# Substitutions in a nanobody designed against a cyanobacterial anti-sigma factor antagonist

The target is an anti-sigma factor antagonist from Cyanophyceae.

Target sequence: MSVVVSTFQPMVIQPPETLDVSTAPVFQADLMAAIAASSADIWVDMAEVTSLDSAGLMALVTGLTRAQSLNREFYLCNVSSSARIVFELTQLDRIFAFKEESLPAKPLAA

Starting nanobody (the binder), numbered sequentially along the chain: QVQLQESGGGLVQAGGSLRLSCAASGNLSSLPVMGWYRQAPGKEREFVAAIISDRYTYYADSVKGRFTISRDNAKNTVYLQMNSLKPEDTAVYYCASLGRQYWGQGTQVTVSS

The two are predicted to dock like this:
Amino acid sequence: MSVVVSTFQPMVIQPPETLDVSTAPVFQADLMAAIAASSADIWVDMAEVTSLDSAGLMALVTGLTRAQSLNREFYLCNVSSSARIVFELTQLDRIFAFKEESLPAKPLAA
Amino acid sequence: QVQLQESGGGLVQAGGSLRLSCAASGNLSSLPVMGWYRQAPGKEREFVAAIISDRYTYYADSVKGRFTISRDNAKNTVYLQMNSLKPEDTAVYYCASLGRQYWGQGTQVTVSS
Repeated sequence: MSVVVSTFQPMVIQPPETLDVSTAPVFQADLMAAIAASSADIWVDMAEVTSLDSAGLMALVTGLTRAQSLNREFYLCNVSSSARIVFELTQLDRIFAFKEESLPAKPLAA
Repeated sequence: QVQLQESGGGLVQAGGSLRLSCAASGNLSSLPVMGWYRQAPGKEREFVAAIISDRYTYYADSVKGRFTISRDNAKNTVYLQMNSLKPEDTAVYYCASLGRQYWGQGTQVTVSS
């Protein structure tokens, strides 16, 4: 038996090391399915992403747009400084919310 | 606050072309992702094309090679050039700012066989 607690356990998805034309379609499909399967806010853990092209960027924008249509927050976390530059050069830093710390793994003790 | 207004729709024969325009009331350069969606009667709105900044374009599989999205920030306008139109392209076409949730009111495109 599993317990889904949307306020304590965000949906976390981790793109592959290369998020580009070769991998983005599968990642986008997985992201969209995960969004549909849960009511939780979305956290995309970018820790392993070392390569990112326009197809990868569009997969992330697609997920952001879907989350917003469902009134859910969409966060990018563990974004490397080199990847951050890509978001800044494309001005996508204006639409994504970035988090520096690791994912919220557990509720804080009261 | 940005308002988006589409124009350029109409009736066209299959195989024909149309160019849609989307005029923005604010500074278009502050909207990094612009796109086009369409909605046929009785169907959900579907993605057609997007442009990130003025550099990267992305298209739905059903329109690749036939449609071209572009933007002219100096004219505060986004365009959708639609070539080789098919009856299944018949829909209301909406301009949108992705990630900022601004939507136009739509322009009707009807493609007759």

All structures and outcomes described here come from calculation, not from experiment.

## Round 1: Ser30→Asp

Ser30→Asp, in CDR1, is predicted to boost binding over the starting design. The serine only grazes target Arg94, whereas the aspartate forms a salt bridge with it. Pairing this positive charge with a carboxylate probably accounts for the gain. The variant becomes the reference, the design on which further substitutions are made and judged.

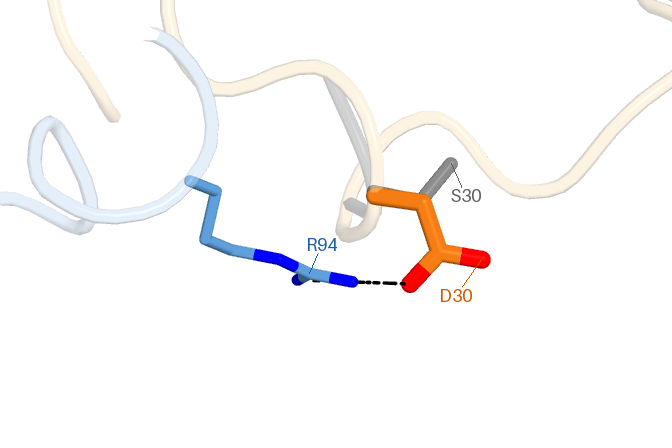
Ser30→Asp beside target Arg94, with the old side chain gray, the new one orange and target residues blue. The close-ups each come from a single predicted structure, whose polar contacts are dashed; some don't hold up in repeat predictions, and the text doesn't count them.

## Round 2: Arg55→Gly/Leu98→Met/Gln101→Asn

With Arg55→Gly/Leu98→Met/Gln101→Asn, predicted binding is much stronger. In CDR3, Leu98 rests against target Val61, while the longer, flexible methionine also reaches Met58 and Thr65 along the same helix. Asn101 only brushes target Gln68, losing the hydrogen bond that Gln101 makes to its backbone. CDR2 position 55 has no consistent contact before or after.

Elsewhere, binder Val33 meets target Leu92 and binder Asp54 hydrogen-bonds to target Ser54, while binder Ser29 and Phe47 lose contacts. Broader nonpolar coverage is a plausible explanation, but no substitution is isolated. All three are carried forward.

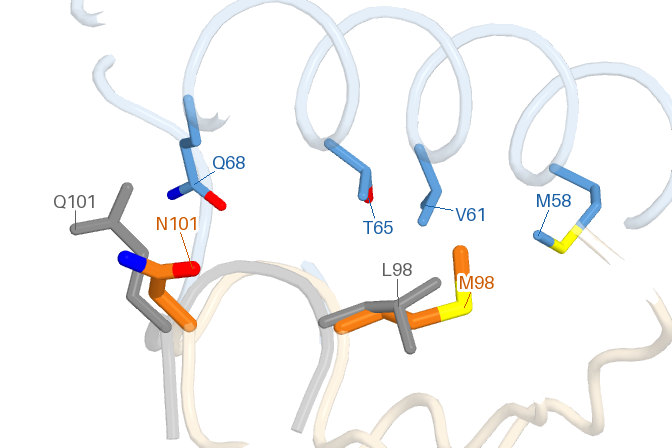
Leu98→Met and Gln101→Asn with target Met58, Val61, Thr65 and Gln68.

## Round 3: Asp30→Tyr/Asp54→Pro/Tyr58→Arg

The calculation strongly disfavors Asp30→Tyr/Asp54→Pro/Tyr58→Arg and yields no reliable complex. In the reference, Asp30 pairs with target Arg94, Asp54 in CDR2 hydrogen-bonds to target Ser54, and Tyr58, also in CDR2, contacts target Gln28 and Met58. The variant removes both carboxylates and brings a charge near the nonpolar methionine, any of which could be costly. The reference is unchanged.

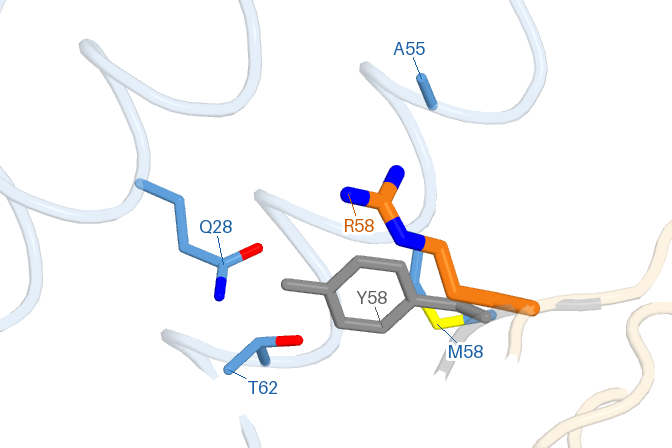
Tyr58→Arg with target Gln28, Ala55, Met58 and Thr62.

## Round 4: Ser29→Phe/Ile52→Gln/Tyr56→Ala

Ser29→Phe/Ile52→Gln/Tyr56→Ala underperforms badly in silico and is discarded. Its placement on the target is uncertain, so only the old contacts are informative. Ser29 in CDR1 skims target Gln91. In CDR2, Ile52 lies against target Met58 and Thr90, and Tyr56 covers target Ser54, Ala55 and Met58. Making one of this pair polar and truncating the other may uncover the methionine, although Phe29 could also contribute.

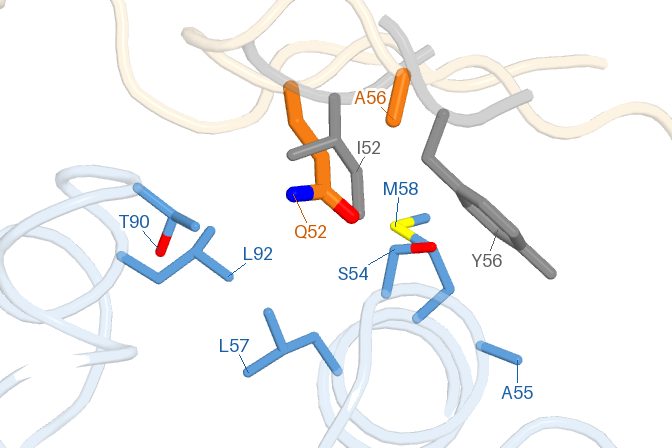
Ile52→Gln and Tyr56→Ala with target Ser54, Ala55, Leu57, Met58, Thr90 and Leu92.

## Round 5: Ser29→Lys/Ile52→Tyr/Met98→Asn

Ser29→Lys/Ile52→Tyr/Met98→Asn is predicted to diminish binding sharply, and no dependable binding mode emerges. Tyrosine may be too bulky for the isoleucine's place by target Met58 and Thr90, while asparagine is short and polar for covering target Met58, Val61 and Thr65. Lys29 also adds positive charge next to the binder's Asp30. These effects cannot be separated, and the reference stands.

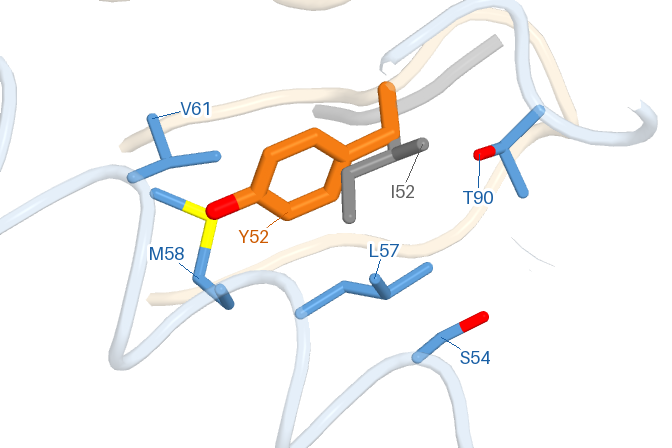
Ile52→Tyr, overlaid on the reference pose, with target Ser54, Leu57, Met58, Val61 and Thr90.

## Round 6: Tyr58→Leu

The calculation favors Tyr58→Leu. The leucine keeps the contact with target Met58 but gives up the tyrosine's hydrogen bond to target Gln28, and binder Ile52 gains a contact with target Ser54. That hydrogen bond thus appears dispensable, and a smaller aliphatic group may let CDR2 settle better around the methionine. Leu58 joins the reference.

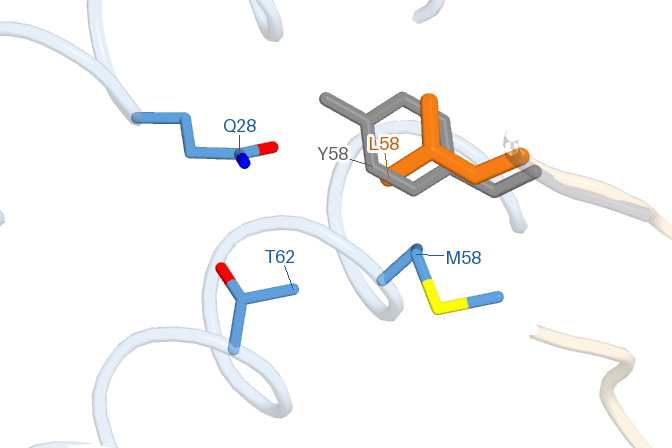
Tyr58→Leu with target Gln28, Met58 and Thr62.

## Round 7: Pro32→Phe

Predicted binding is far weaker with Pro32→Phe, which leaves the complex poorly defined. The CDR1 proline nestles against target Gln91, Leu92 and Ile95. Phenylalanine is also nonpolar, so its larger size or the loss of proline's backbone constraint is the likelier problem. Proline is retained.

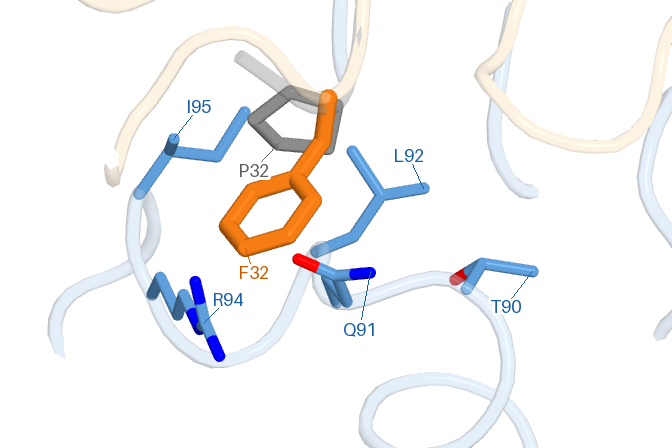
Pro32→Phe, overlaid on the reference pose, with target Thr90, Gln91, Leu92, Arg94 and Ile95.

## Round 8: Ser29→Pro

Ser29→Pro leaves predicted binding essentially unchanged. The serine makes only a glancing contact with target Gln91, and the proline makes no persistent one. This side chain seems to lie at the margin of the interface and contribute little. The reference keeps serine.

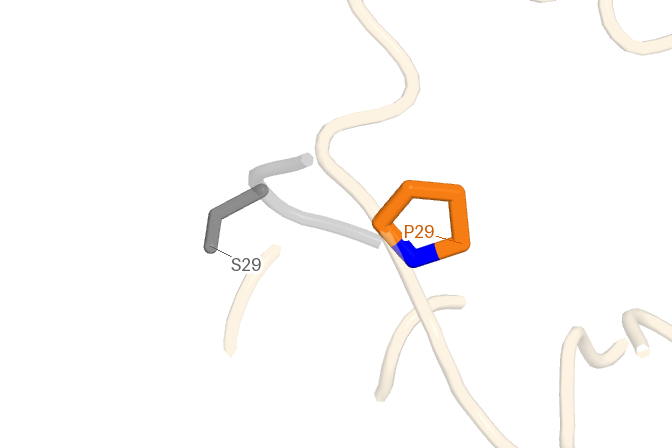
Ser29→Pro, with the earlier binder overlaid on the new pose and no target residue near enough to draw.

## Round 9: Pro32→Phe/Ile52→Leu/Ser53→Val

Pro32→Phe/Ile52→Leu/Ser53→Val is heavily disfavored by the calculation, with no trustworthy pose, and is dropped. In the reference, Ile52 touches target Ser54, Met58, Thr90 and Leu92, and neighboring Ser53 hydrogen-bonds to the backbone of Thr90. Leucine changes the branching and valine removes the hydroxyl. However, Pro32→Phe alone causes a large loss, so little can be inferred about either companion.

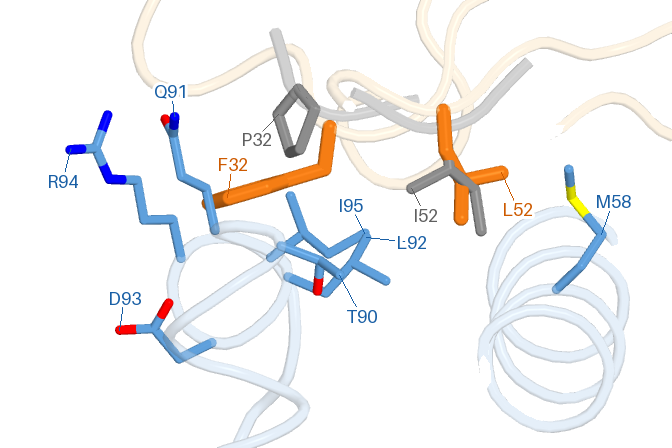
Ile52→Leu and Pro32→Phe, overlaid on the reference pose, with target Met58 and the stretch from Thr90 to Ile95.

## Round 10: Ser53→Leu

In silico, Ser53→Leu performs on a par with the reference. The hydrogen bond to the backbone of target Thr90 gives way to a contact with target Gln91. Binder Ile52 also parts from target Leu92, and binder Asp54 from Thr90. The new packing may offset these losses, and the hydroxyl does not appear essential. The substitution is not adopted.

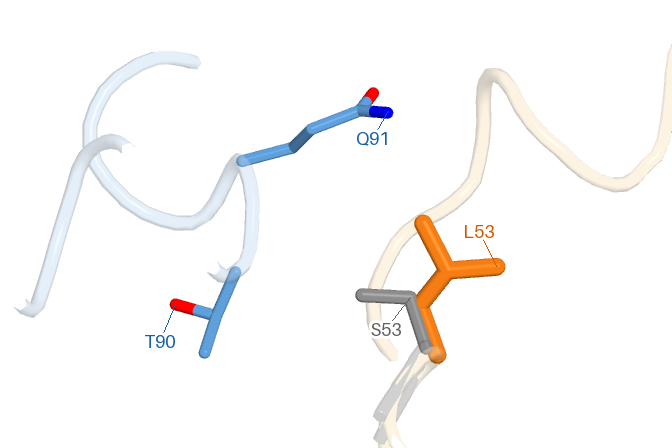
Ser53→Leu with target Thr90 and Gln91.

## Round 11: Arg100→Tyr

Predicted binding is stronger with Arg100→Tyr. This CDR3 arginine leans on target Ile95 but holds its positive charge close to target Arg94. Tyrosine preserves the Ile95 contact with an uncharged ring. Relief of repulsion probably explains the gain, which comes even though binder Pro32 loses contact with Ile95 and binder Asp54 with target Thr90. The variant is the new reference.

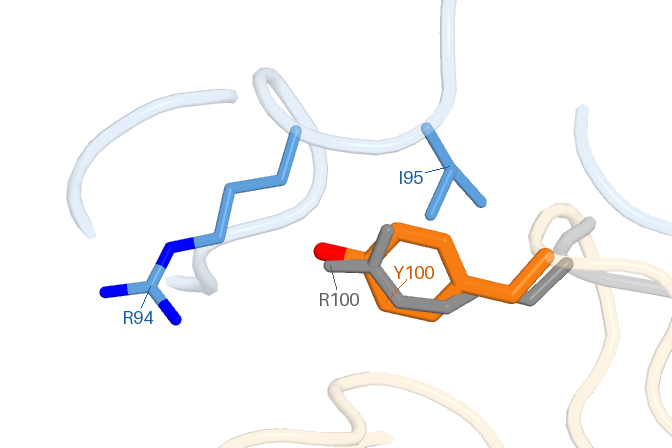
Arg100→Tyr with target Arg94 and Ile95.

## Round 12: Ile51→Val

Ile51→Val makes no appreciable difference to predicted binding. At this CDR2 position, both residues only just reach target Met58, so removing a methyl group presumably changes little at the interface. Isoleucine stays.

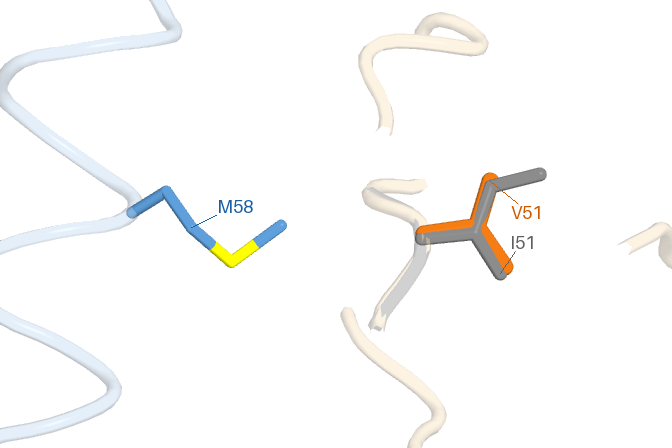
Ile51→Val with target Met58.

## Round 13: Ala50→Phe

Ala50→Phe falls far short of the reference in silico and gives no convincing complex. The alanine, at the base of CDR2, sits directly against target Met58. Its methyl group probably leaves room for the methionine that an aromatic ring would take away. The substitution is rejected.

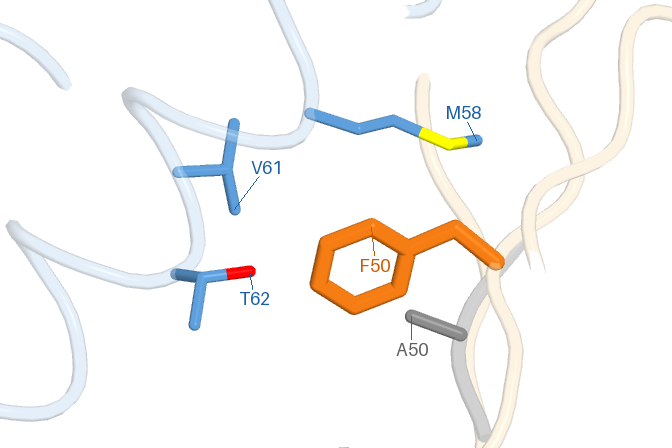
Ala50→Phe with target Met58, Val61 and Thr62.

## Round 14: Ala50→Trp

Ala50→Trp is predicted to diminish binding greatly. Where alanine touches only target Met58, tryptophan also reaches Val61, Thr62 and Thr65. However, binder Pro32 and Ile52 lose contact with target Leu92, and binder Val33 with Met58. The ring seems to act as a wedge, gaining contacts at the expense of the surrounding fit. Both aromatic variants therefore suggest limited space, and alanine is kept.

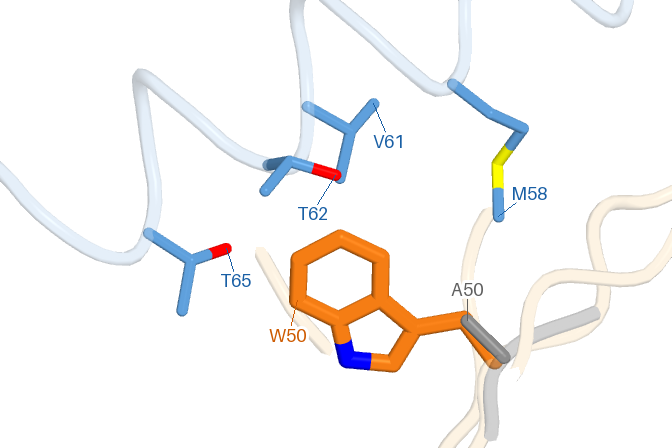
Ala50→Trp with target Met58, Val61, Thr62 and Thr65.

## Round 15: Ser53→Gly/Met98→Gln/Gly99→Leu

For Ser53→Gly/Met98→Gln/Gly99→Leu, predicted binding is much weaker. Gly53 lacks the hydrogen bond to target Thr90. Gln98 only skims the helix where Met98 engages target Val61, Thr62 and Thr65. In CDR3, Leu99 meets target Val61 and Ile95, but the backbone hydrogen bond from Gly99 to target Gln68 disappears.

The nanobody also repositions. Its Ile52 and Tyr56 reach target Leu57 and its Pro32 regains Ile95, while its Val33, Tyr37 and Asp54 lose contacts. Added bulk at position 99 and polarity at 98 may both unseat CDR3, but neither is isolated here. None of the substitutions is kept.

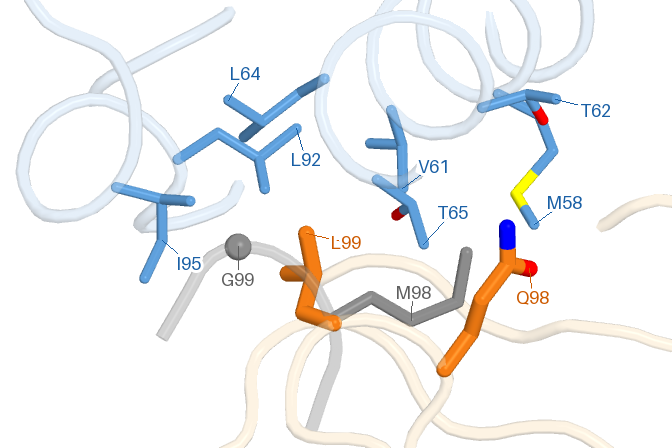
Gly99→Leu and Met98→Gln with target Met58, Val61, Thr62, Leu64, Thr65, Leu92 and Ile95.

## Round 16: Gly99→Glu

The calculation strongly disfavors Gly99→Glu and cannot place the variant reliably. Glycine lets the CDR3 backbone approach target Gln68 for a hydrogen bond. Glutamate may crowd this approach or force a charge against nonpolar target Leu64 and Ile95. Crowding would also fit the Leu99 variant. Glycine remains.

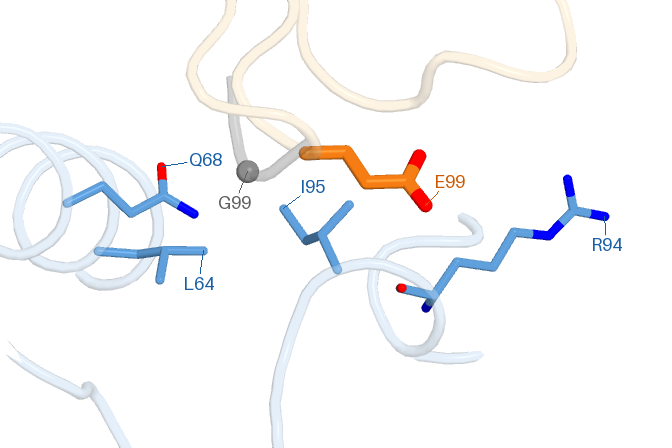
Gly99→Glu, overlaid on the reference pose, with target Leu64, Gln68, Arg94 and Ile95.

## Round 17: Tyr56→Leu

Tyr56→Leu underperforms by a wide margin in silico. The tyrosine spreads over target Ser54, Ala55 and Met58, whereas leucine merely brushes target Thr90 in an altered binding mode. The salt bridge from binder Asp30 to target Arg94 breaks, and binder Pro32 and Val33 lose their hold on target Leu92 and Met58, respectively. The broad ring appears to help orient the whole nanobody, and it is retained.

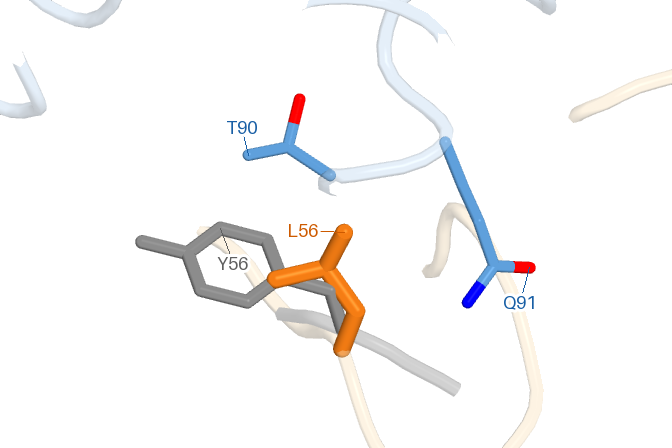
Tyr56→Leu, with the earlier binder overlaid on the new pose, beside target Thr90 and Gln91.

## Round 18: Ser29→Ala/Leu58→Tyr/Tyr100→Arg

Ser29→Ala/Leu58→Tyr/Tyr100→Arg is predicted to diminish binding substantially. Ala29 lacks the backbone hydrogen bond that Ser29 makes to target Gln91 in the current reference. Tyr58 recovers its hydrogen bond to target Gln28, and Arg100 bonds to the backbone of target Arg94 while still touching Ile95. Nearby packing changes are mixed, so the contacts alone do not explain the size of the loss. The result is consistent with undoing the gains of rounds 6 and 11, though Ala29 may contribute. The reference is unchanged.

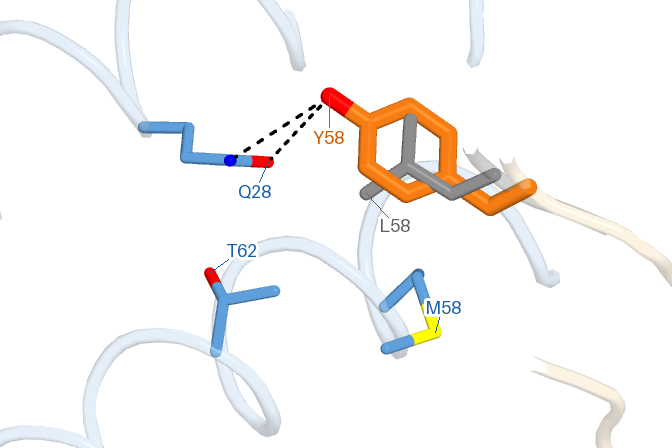
Leu58→Tyr with target Gln28, Met58 and Thr62.

## Round 19: Ile51→Leu/Tyr56→Leu/Leu58→Ile

Predicted binding is far weaker for Ile51→Leu/Tyr56→Leu/Leu58→Ile, and no credible pose is obtained. All three positions border target Met58 in the reference, Ile51 only marginally. Tyr56→Leu is strongly unfavorable alone and could account for the result, leaving the two isomer exchanges unresolved. The variant is set aside.

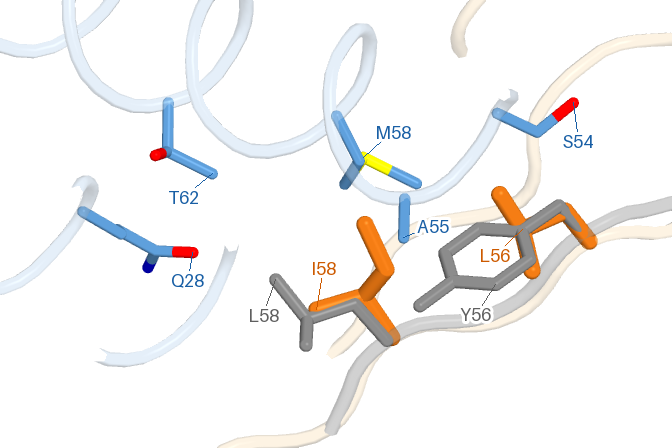
Tyr56→Leu and Leu58→Ile, overlaid on the reference pose, with target Gln28, Ser54, Ala55, Met58 and Thr62.

## Final design and target preferences

The best design is the reference from round 11, carrying Ser30→Asp/Arg55→Gly/Leu98→Met/Gln101→Asn/Tyr58→Leu/Arg100→Tyr. Its predicted binding is much stronger than that of the starting nanobody, and its interface is modelled with confidence.

Final sequence: QVQLQESGGGLVQAGGSLRLSCAASGNLSDLPVMGWYRQAPGKEREFVAAIISDGYTLYADSVKGRFTISRDNAKNTVYLQMNSLKPEDTAVYYCASMGYNYWGQGTQVTVSS

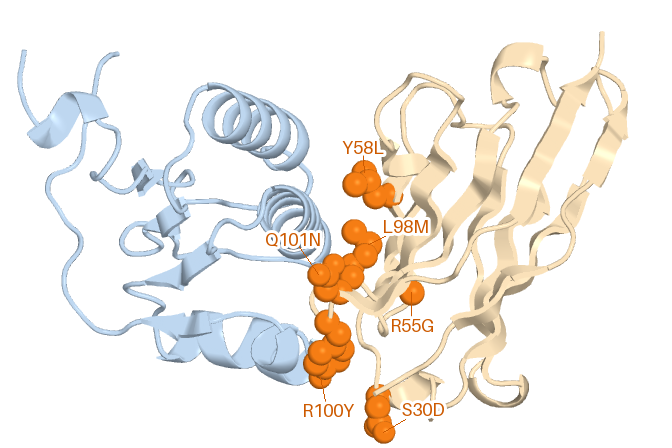
The final complex, with the target pale blue, the binder pale orange and side chains that differ from the start as orange spheres.

The predictions favor a closely fitted nonpolar surface around target Met58, Val61 and Leu92. On the binder, this means a small residue at 50, a broad aromatic ring at 56 and leucine rather than tyrosine at 58, with compact Pro32, Val33 and Ile52 completing the surface. Met98 covers the adjoining target helix, although its benefit, like the need for Ile52, is inferred from combined substitutions. Glycine is favored at binder position 99, where the backbone meets target Gln68.

Near target Arg94 and Ile95, the calculations prefer an acidic side chain at binder position 30 and uncharged tyrosine at 100. Framework residues Tyr37 and Glu44 add a contact with target Thr65 and a salt bridge with target Arg66, respectively, but neither is varied. Binder positions 29, 51 and 53 each tolerate the single substitution tried.

The predictions argue against aromatic bulk at binder positions 32 and 50, a side chain at 99, loss of the ring at 56 and positive charge beside target Arg94. Extra contacts or hydrogen bonds are not in themselves favored when they come at the cost of the fit around target Met58.